The target is a type II toxin-antitoxin system RelE/ParE family toxin from Planctomycetia.

Target sequence: MGVAAWTPVAEEDLDDILFQIAVVDGRPETAERIYGEIRDRANEHAARNLPPVKHPLAPSEWSYFRHKRWLLFYRLHTNGIEVMRLIDGVRDLPRQLPENE

Starting nanobody, numbered sequentially along the chain: QVQLVESGGGPVEAGGSLRLSCAASGRTSSIKYLAWFRQAPGKEREFLSVLRQSSGITSIADSVKGRFTMSRDPAKITVYLQMNGLKPEDTAVYYCAARSGGTYSGVTNWEEYADWGQGTQVTVSS

Predicted structure:
């Protein structure tokens, strides 16, 4: 379990979060720090053999962890983890996640 | 390729209002960011506003905040710039631009935009 690979959807989730912080809220240094934190946390998680944590609203094959207010959803992958979604845990989770999994 | 066509410019008296439109066509599903810029004679293009296409969320440059607002019609991929309280210093060519790649970090930099309209002239008389 060496690296975190990011799906195109997860990359867009991250860009959406950073657009809000850097451009809308006018805090580009904070956005740069959050970017690094999220990337590093995902790679650290991929390098560890932690027991999976499941979310009742997510597909059964996905696991997740929290970084600050955000939930990072992933599935296990031959070479680490695959980040499927990065979702604001304060917002409407049912609308952001796939329903039938 | 994305094509952009601005409209709605023209002469206006100081204190007046205009609404600019930008109609996008072509490979519009690839658009990630849409922005308004303006260019006064002898000056560089100035960032005015940006819209993130996926969320519809906008940001307005501080220099025009409170007077200009950006909006869209997602059914037609048309974005608008509502300009109120116009001043002679707002006289410029107004451009719509689209960006299909990259990240949030370049959205205020005109050099990061690949697709541009022809521009529409706004002339504010005193």
């Amino acid at each position: 379990m060496g690296v975190a690979a990011w799906t195109p959807v997860a990359e867009e989730d991250l860009d959406d979060i950073l657009f809000q912080i850097a451009v809308v809220d006018g805090r580009p240094e904070t956005a740069e720090r959050i970017y690094g934190e999220i990337r590093d946390r995902a790679n650290e998680h991929a390098a560890r053999n932690l027991p999976p944590v499941k979310h009742p609203l997510a597909p059964s094959e996905w696991s997740y962890f929290r970084h600050k207010r955000w939930l990072l959803f992933y599935r296990l992958h031959t070479n680490g983890i695959e980040v499927m979604r990065l979702i604001d845990g304060v917002r409407d989770l049912p609308r952001q996640l796939p329903e039938n999994e | 390729q994305v094509q952009l066509v601005e409209s709605g410019g023209g002469p206006v008296e100081a204190g007046g209002s205009l609404r600019l439109s930008c109609a996008a066509s072509g490979r519009t599903s690839s658009i990630k960011y849409l922005a308004w810029f303006r260019q006064a004679p002898g000056k560089e293009r100035e960032f005015l506003s940006v819209l993130r296409q996926s969320s519809g969320i906008t940001s307005i440059a501080d220099s025009v905040k409170g007077r200009f607002t950006m909006s869209r019609d997602p059914a037609k991929i048309t974005v608008y710039l509502q300009m109120n309280g116009l001043k002679p210093e707002d006289t410029a060519v107004y451009y719509c631009a689209a960006r299909s790649g990259g990240t949030y970090s370049g959205v205020t930099n005109w050099e990061e935009y690949a697709d541009w309209g022809q521009g529409t002239q706004v002339t504010v008389s005193s």

All structures and binding outcomes here come from computational prediction, and none has been measured.

## Mutant 1: Y104L

The starting nanobody serves as the reference. Its CDR3 residue Tyr104 lies against target Asp15, Leu18, Phe19, Ala22 and Ala31, with a backbone hydrogen bond to Asp15. With Y104L, predicted affinity falls sharply. No reliable complex emerges, perhaps because leucine cannot cover this largely nonpolar patch as the ring does. Tyr104 stays.

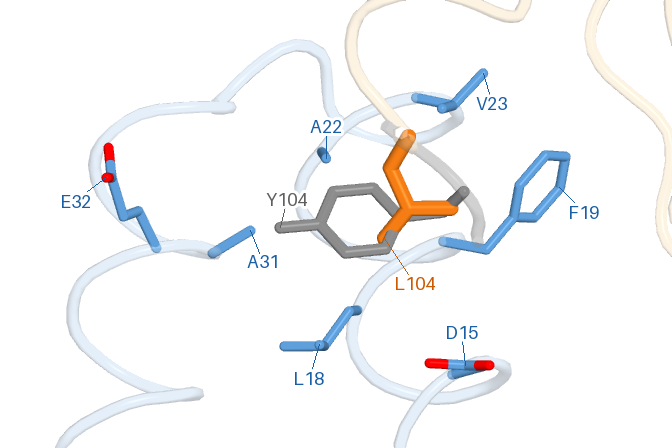
Y104L near target Leu18, Phe19 and Ala31, with the old side chain gray, the new one orange and target residues blue. Dashes in these pictures mark polar contacts in a single prediction; only those that persist from model to model count as bonds in the text.

## Mutant 2: S59T

Binder Ser59, in CDR2, touches target Val23 and Val24 and hydrogen-bonds to the Val23 backbone. Carrying S59T, the modelled complex appears less stable than the reference. Threonine keeps only the nonpolar contact with Val23, so its added methyl may pull the hydroxyl out of position. The edit is dropped.

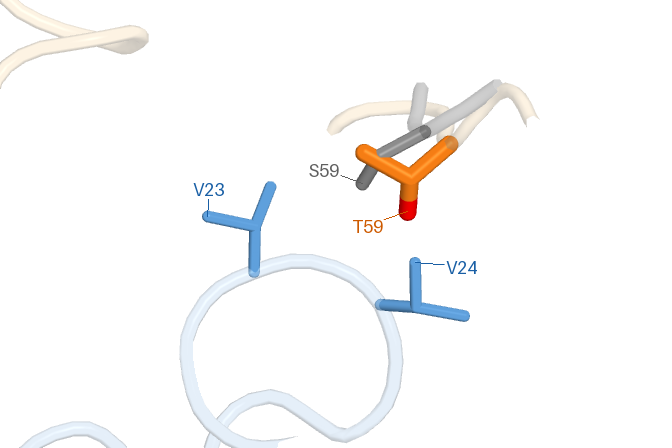
S59T beside target Val23 and Val24.

## Mutant 3: K32H+T103H

Binder Lys32, in CDR1, forms salt bridges with target Glu12 and Asp15, while Thr103 in CDR3 grazes Asp15. When K32H+T103H is introduced into the reference, predicted binding holds about steady. The histidines only brush the target, and binder Tyr33 and Arg52 lose some polar contacts. A new hydrogen bond from binder Ser54 to target Asp16 may partly compensate. Neither edit is kept.

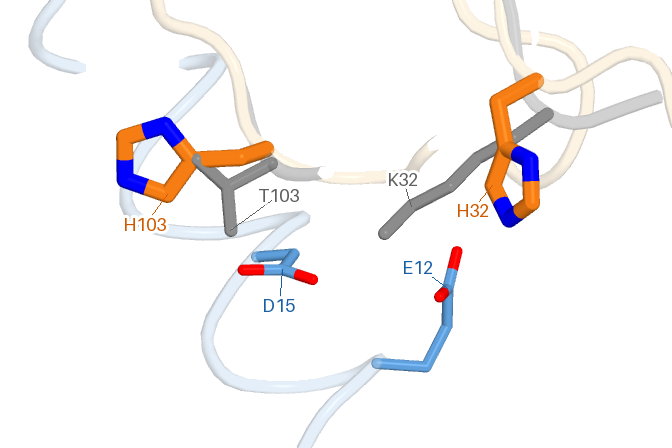
K32H+T103H near target Glu12 and Asp15.

## Mutant 4: S55T

Binder Ser55, in CDR2, just reaches target Asp16. As the S55T variant, the nanobody is expected to bind much as before. Threonine's contact is equally faint, suggesting that an extra methyl adds too little reach. The reference is unchanged.

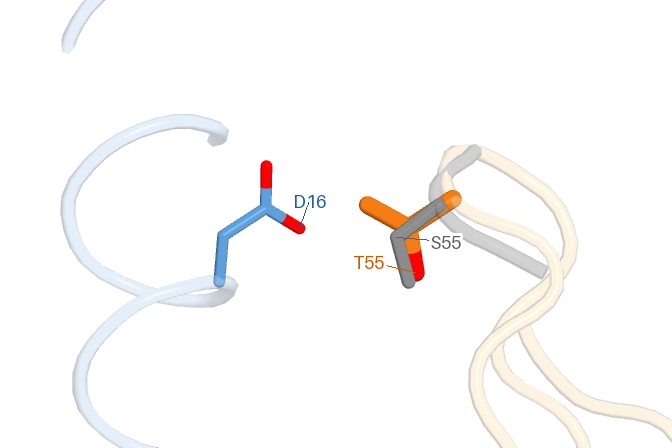
S55T beside target Asp16.

## Mutant 5: V107I

In CDR3, binder Val107 rests against target Val23. When V107I is introduced, the predicted complex is weaker. Isoleucine also reaches target Phe19, but binder Ser59 loses its packing against Val23. The extra bulk may shift the helix away from CDR2. Val107 stays.

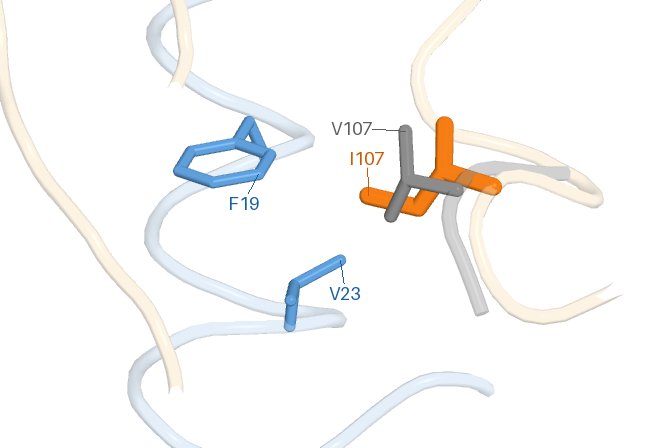
V107I with target Phe19 and Val23.

## Mutant 6: V50L+T58I

Both positions are in CDR2, where Val50 meets target Phe19 and Thr58 skims target Val24. In this binder, V50L+T58I reduces predicted binding. Leu50 still meets Phe19, but Ile58 makes no lasting contact. Binder Ser59 lets go of target Val23, and Arg52 loses its hydrogen bond to the target Glu12 backbone. Either edit could be disturbing how CDR2 sits, and both are dropped.

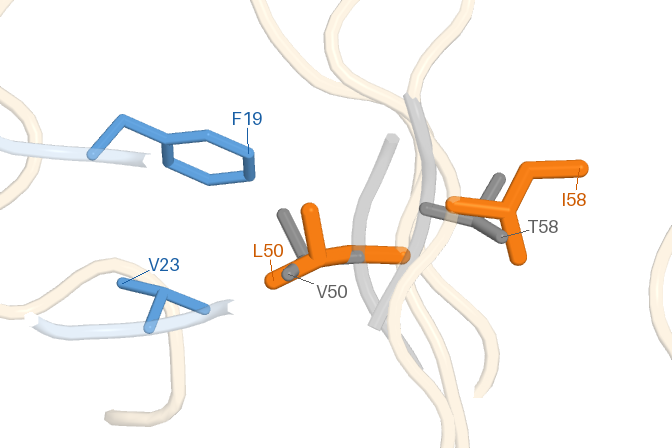
V50L+T58I with target Phe19 and Val23.

## Mutant 7: S105R

Binder Ser105, in CDR3, has no consistent contact with the target. With S105R, predicted affinity rises. Arginine forms a salt bridge with target Glu32, and binder Tyr104 gains a hydrogen bond to the same residue. The long, positive side chain probably reaches a charge that serine could not. This mutant becomes the reference.

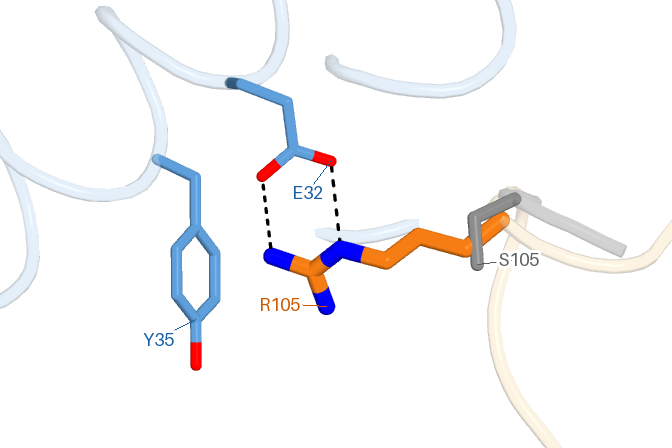
S105R near target Glu32 and Tyr35.

## Mutant 8: Y33K

Binder Tyr33, in CDR1, hydrogen-bonds to target Asp15 and leans on Phe19. Carrying Y33K, the modelled complex appears far less stable than the reference. No dependable binding mode is found. Lysine could in principle pair with Asp15, but it likely makes a poor substitute for a ring beside Phe19. Tyr33 stays.

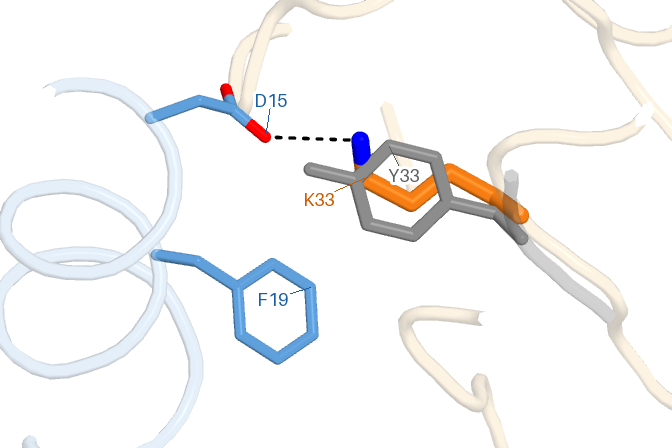
Y33K beside target Asp15 and Phe19.

## Mutant 9: R52H

Binder Arg52, in CDR2, forms salt bridges with target Glu12, Asp15 and Asp16, hydrogen-bonds to the Glu12 backbone and lies along Phe19. When R52H is introduced into the reference, predicted binding declines steeply. The model cannot place the binder with confidence. Histidine, shorter and mostly neutral, presumably cannot span this acidic cluster. The edit is discarded.

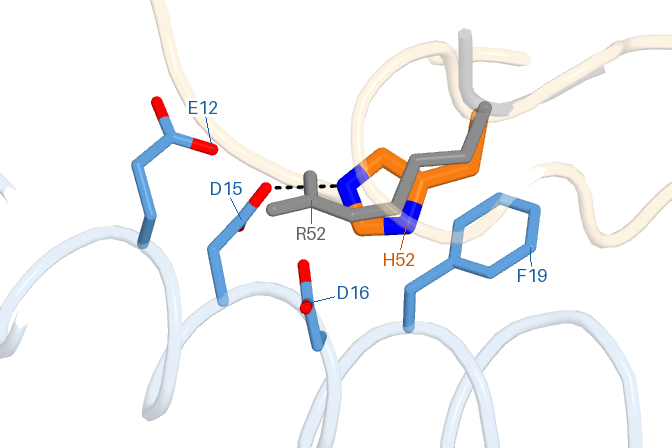
R52H among target Glu12, Asp15, Asp16 and Phe19.

## Mutant 10: A114D

Binder Ala114 lies in CDR3, away from the interface. As the A114D variant, the nanobody is predicted to bind about as before. Aspartate also stays clear of the target, so its charge probably has little to act on. The edit is not kept.

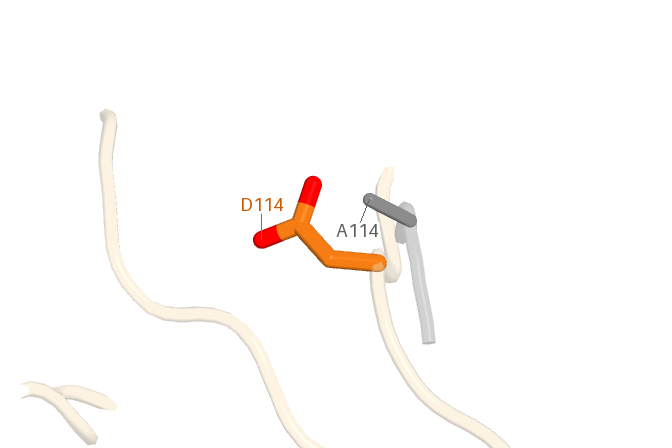
A114D, with no target residue close enough to draw.

## Mutant 11: Y104S

Binder Tyr104 now hydrogen-bonds to target Glu32 as well as covering the patch around Leu18 and Phe19. When Y104S is introduced, the predicted complex is weaker. Serine still touches Leu18 and Phe19 but loses Ala22, Ala31 and Glu32, and binder Lys32 loses its salt bridge to target Asp15. Serine's added hydrogen bonds to Asp15 may explain why it costs less than leucine did. Tyr104 stays.

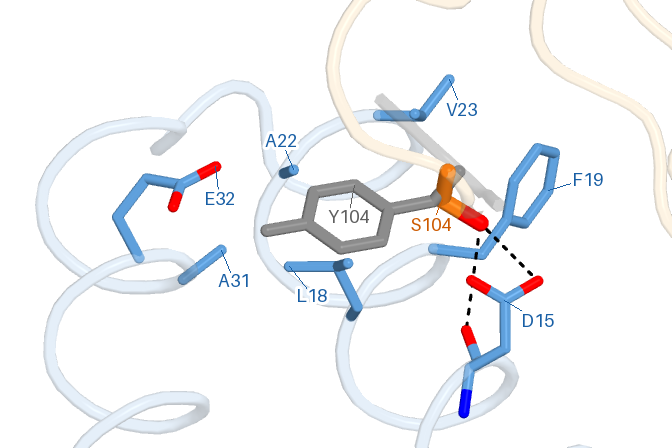
Y104S with target Asp15, Leu18, Phe19, Ala22, Ala31 and Glu32.

## Mutant 12: T103I

Binder Thr103 makes only glancing contact with target Asp15. In this binder, T103I reduces predicted binding. Isoleucine presses against Asp15, while binder Tyr104 stops doing so. A bulky nonpolar group here may crowd its neighbor while offering the carboxylate no polar partner. The edit is dropped.

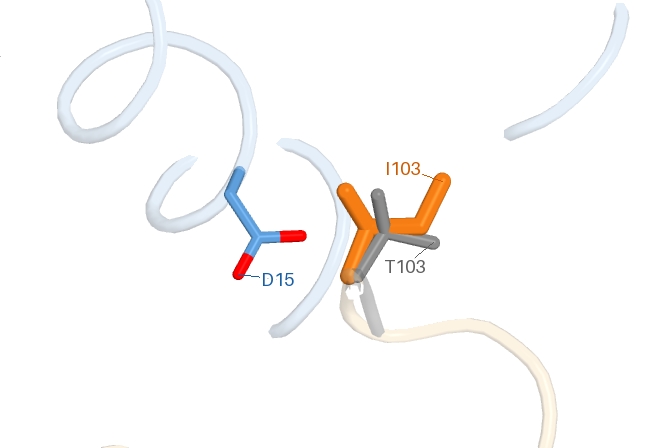
T103I beside target Asp15.

## Mutant 13: S55I

Binder Ser55 still sits at the fringe of target Asp16. With S55I, predicted affinity rises. Isoleucine settles against Asp16, binder Ser54 hydrogen-bonds to that residue, and binder Ile57 reaches target Val24. Binder Lys32 loses its salt bridge to target Asp15, and Arg52 gives up some contact with Glu12 and Asp15. Isoleucine seems to supply the reach that threonine lacked, reseating CDR2 for a net gain. This mutant becomes the reference.

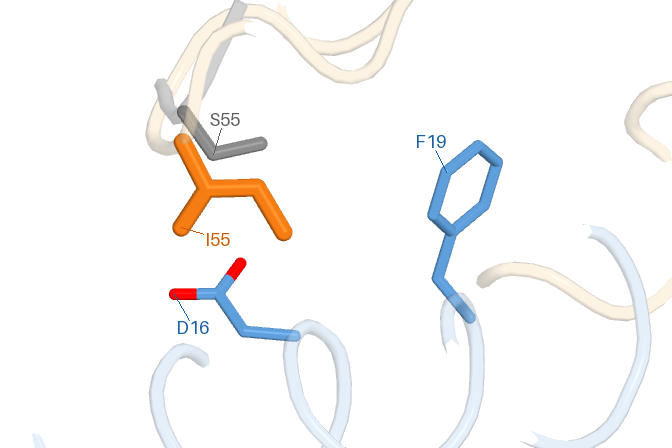
S55I near target Asp16 and Phe19.

## Mutant 14: Y104I

In this reference, binder Tyr104 covers target Leu18, Phe19, Ala22, Val23 and Ala31 and hydrogen-bonds to Asp15 and Glu32. Carrying Y104I, the modelled complex appears much less stable. As with leucine, no trustworthy arrangement emerges, suggesting that hydrophobicity cannot replace the ring's breadth and hydroxyl. Tyr104 stays.

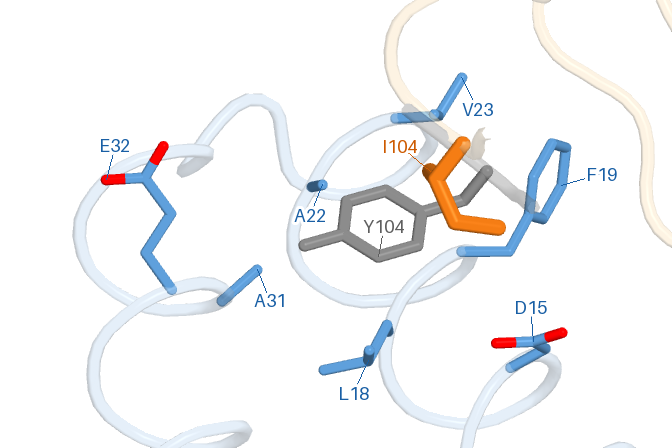
Y104I with target Leu18, Phe19, Ala22, Val23, Ala31 and Glu32.

## Mutant 15: V50W

Binder Val50 sits against target Phe19. When V50W is introduced into the reference, predicted binding declines sharply. The binder's placement becomes uncertain, probably because tryptophan is too large for the space beside Phe19. The edit is discarded.

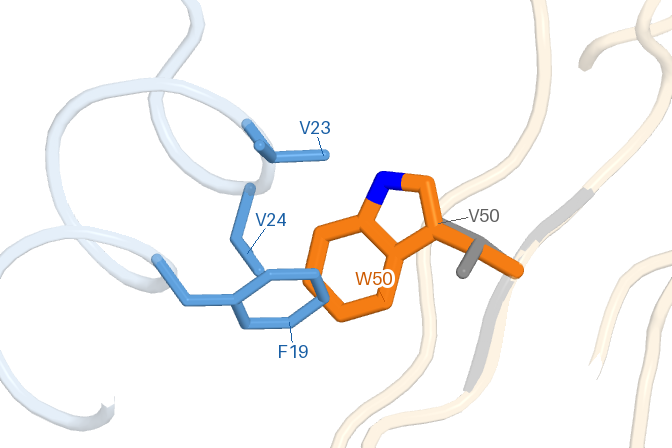
V50W, laid onto the earlier design's pose, near target Phe19, Val23 and Val24.

## Mutant 16: R52K+Y104V

Binder Arg52 pairs with target Glu12, Asp15 and Asp16, while Tyr104 stretches from Leu18 to Glu32. As the R52K+Y104V variant, the nanobody is predicted to bind far more loosely. Lysine preserves the salt bridges, but valine loses target Ala22, Val23, Ala31 and Glu32. Given the other edits at position 104, the missing ring is the likelier cause, although lysine is not tested alone. Neither edit is kept.

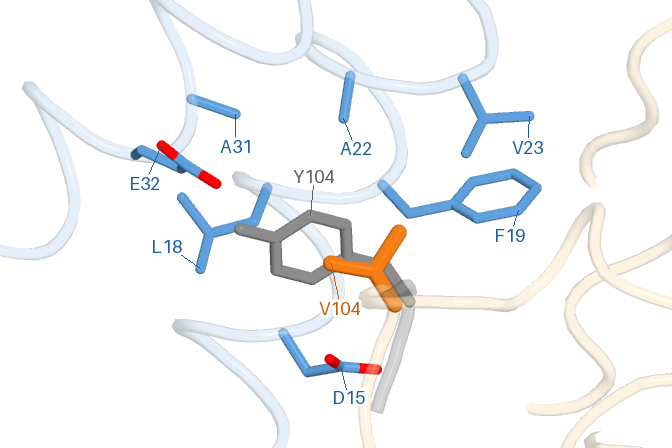
Y104V with target Leu18, Phe19, Ala22, Val23, Ala31 and Glu32.

## Mutant 17: T103S+T108Y

In CDR3, binder Thr103 grazes target Asp15, and Thr108 has no regular contact. When T103S+T108Y is introduced, the predicted complex is tighter. Ser103 remains marginal, while Tyr108 lies against target Val23. Binder Ile57 trades target Val24 for Phe19, and binder Tyr33 and Arg52 lose their polar links to target Asp15. The new ring plausibly buries more nonpolar surface, but the edits' contributions cannot be separated. Both are kept.

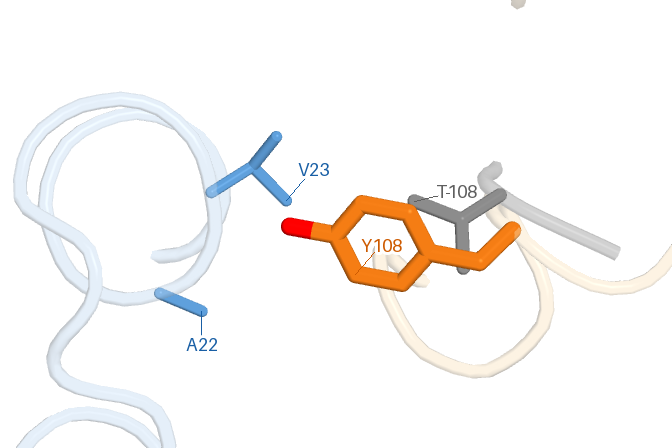
T108Y beside target Ala22 and Val23.

## The resulting design

Mutant 17 is the best design overall. It carries S55I+T103S+S105R+T108Y, has a confidently modelled interface and is predicted to bind far better than the starting nanobody.

Final sequence: QVQLVESGGGPVEAGGSLRLSCAASGRTSSIKYLAWFRQAPGKEREFLSVLRQSIGITSIADSVKGRFTMSRDPAKITVYLQMNGLKPEDTAVYYCAARSGGSYRGVYNWEEYADWGQGTQVTVSS

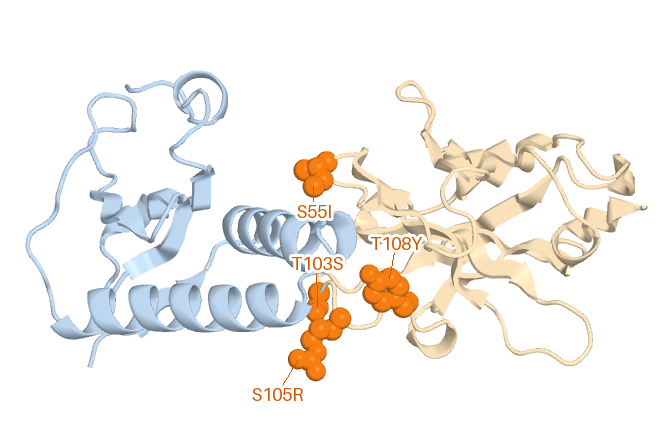
The whole final complex, with the target pale blue, the binder pale orange and side chains that differ from the start as orange spheres.

## What this target wants

The target presents a helical surface with a nonpolar center around Phe19 and Val23, flanked by acidic residues. The predictions favor tyrosine at binder position 104, spanning target Leu18, Phe19, Ala22, Val23 and Ala31 and hydrogen-bonding to Glu32 and the Pro28 backbone. Around target Phe19, they favor the ring of binder Tyr33 and a compact Val50, with Ile57 alongside.

At the acidic flanks, they favor long, positive side chains: binder Arg52 facing target Glu12 and Asp16, and binder Arg105 facing Glu32. Binder Lys32 also pairs with Glu12 but appears more replaceable. At the rim, isoleucine suits position 55, and Tyr108 over target Val23 is favored in combination with Ser103.

The predictions argue against replacing binder Tyr104 with a small or aliphatic residue, Tyr33 with lysine, or Arg52 with histidine. They also disfavor tryptophan at position 50, threonine at 59, and isoleucine at 103 or 107, where added bulk seems to disturb the existing fit.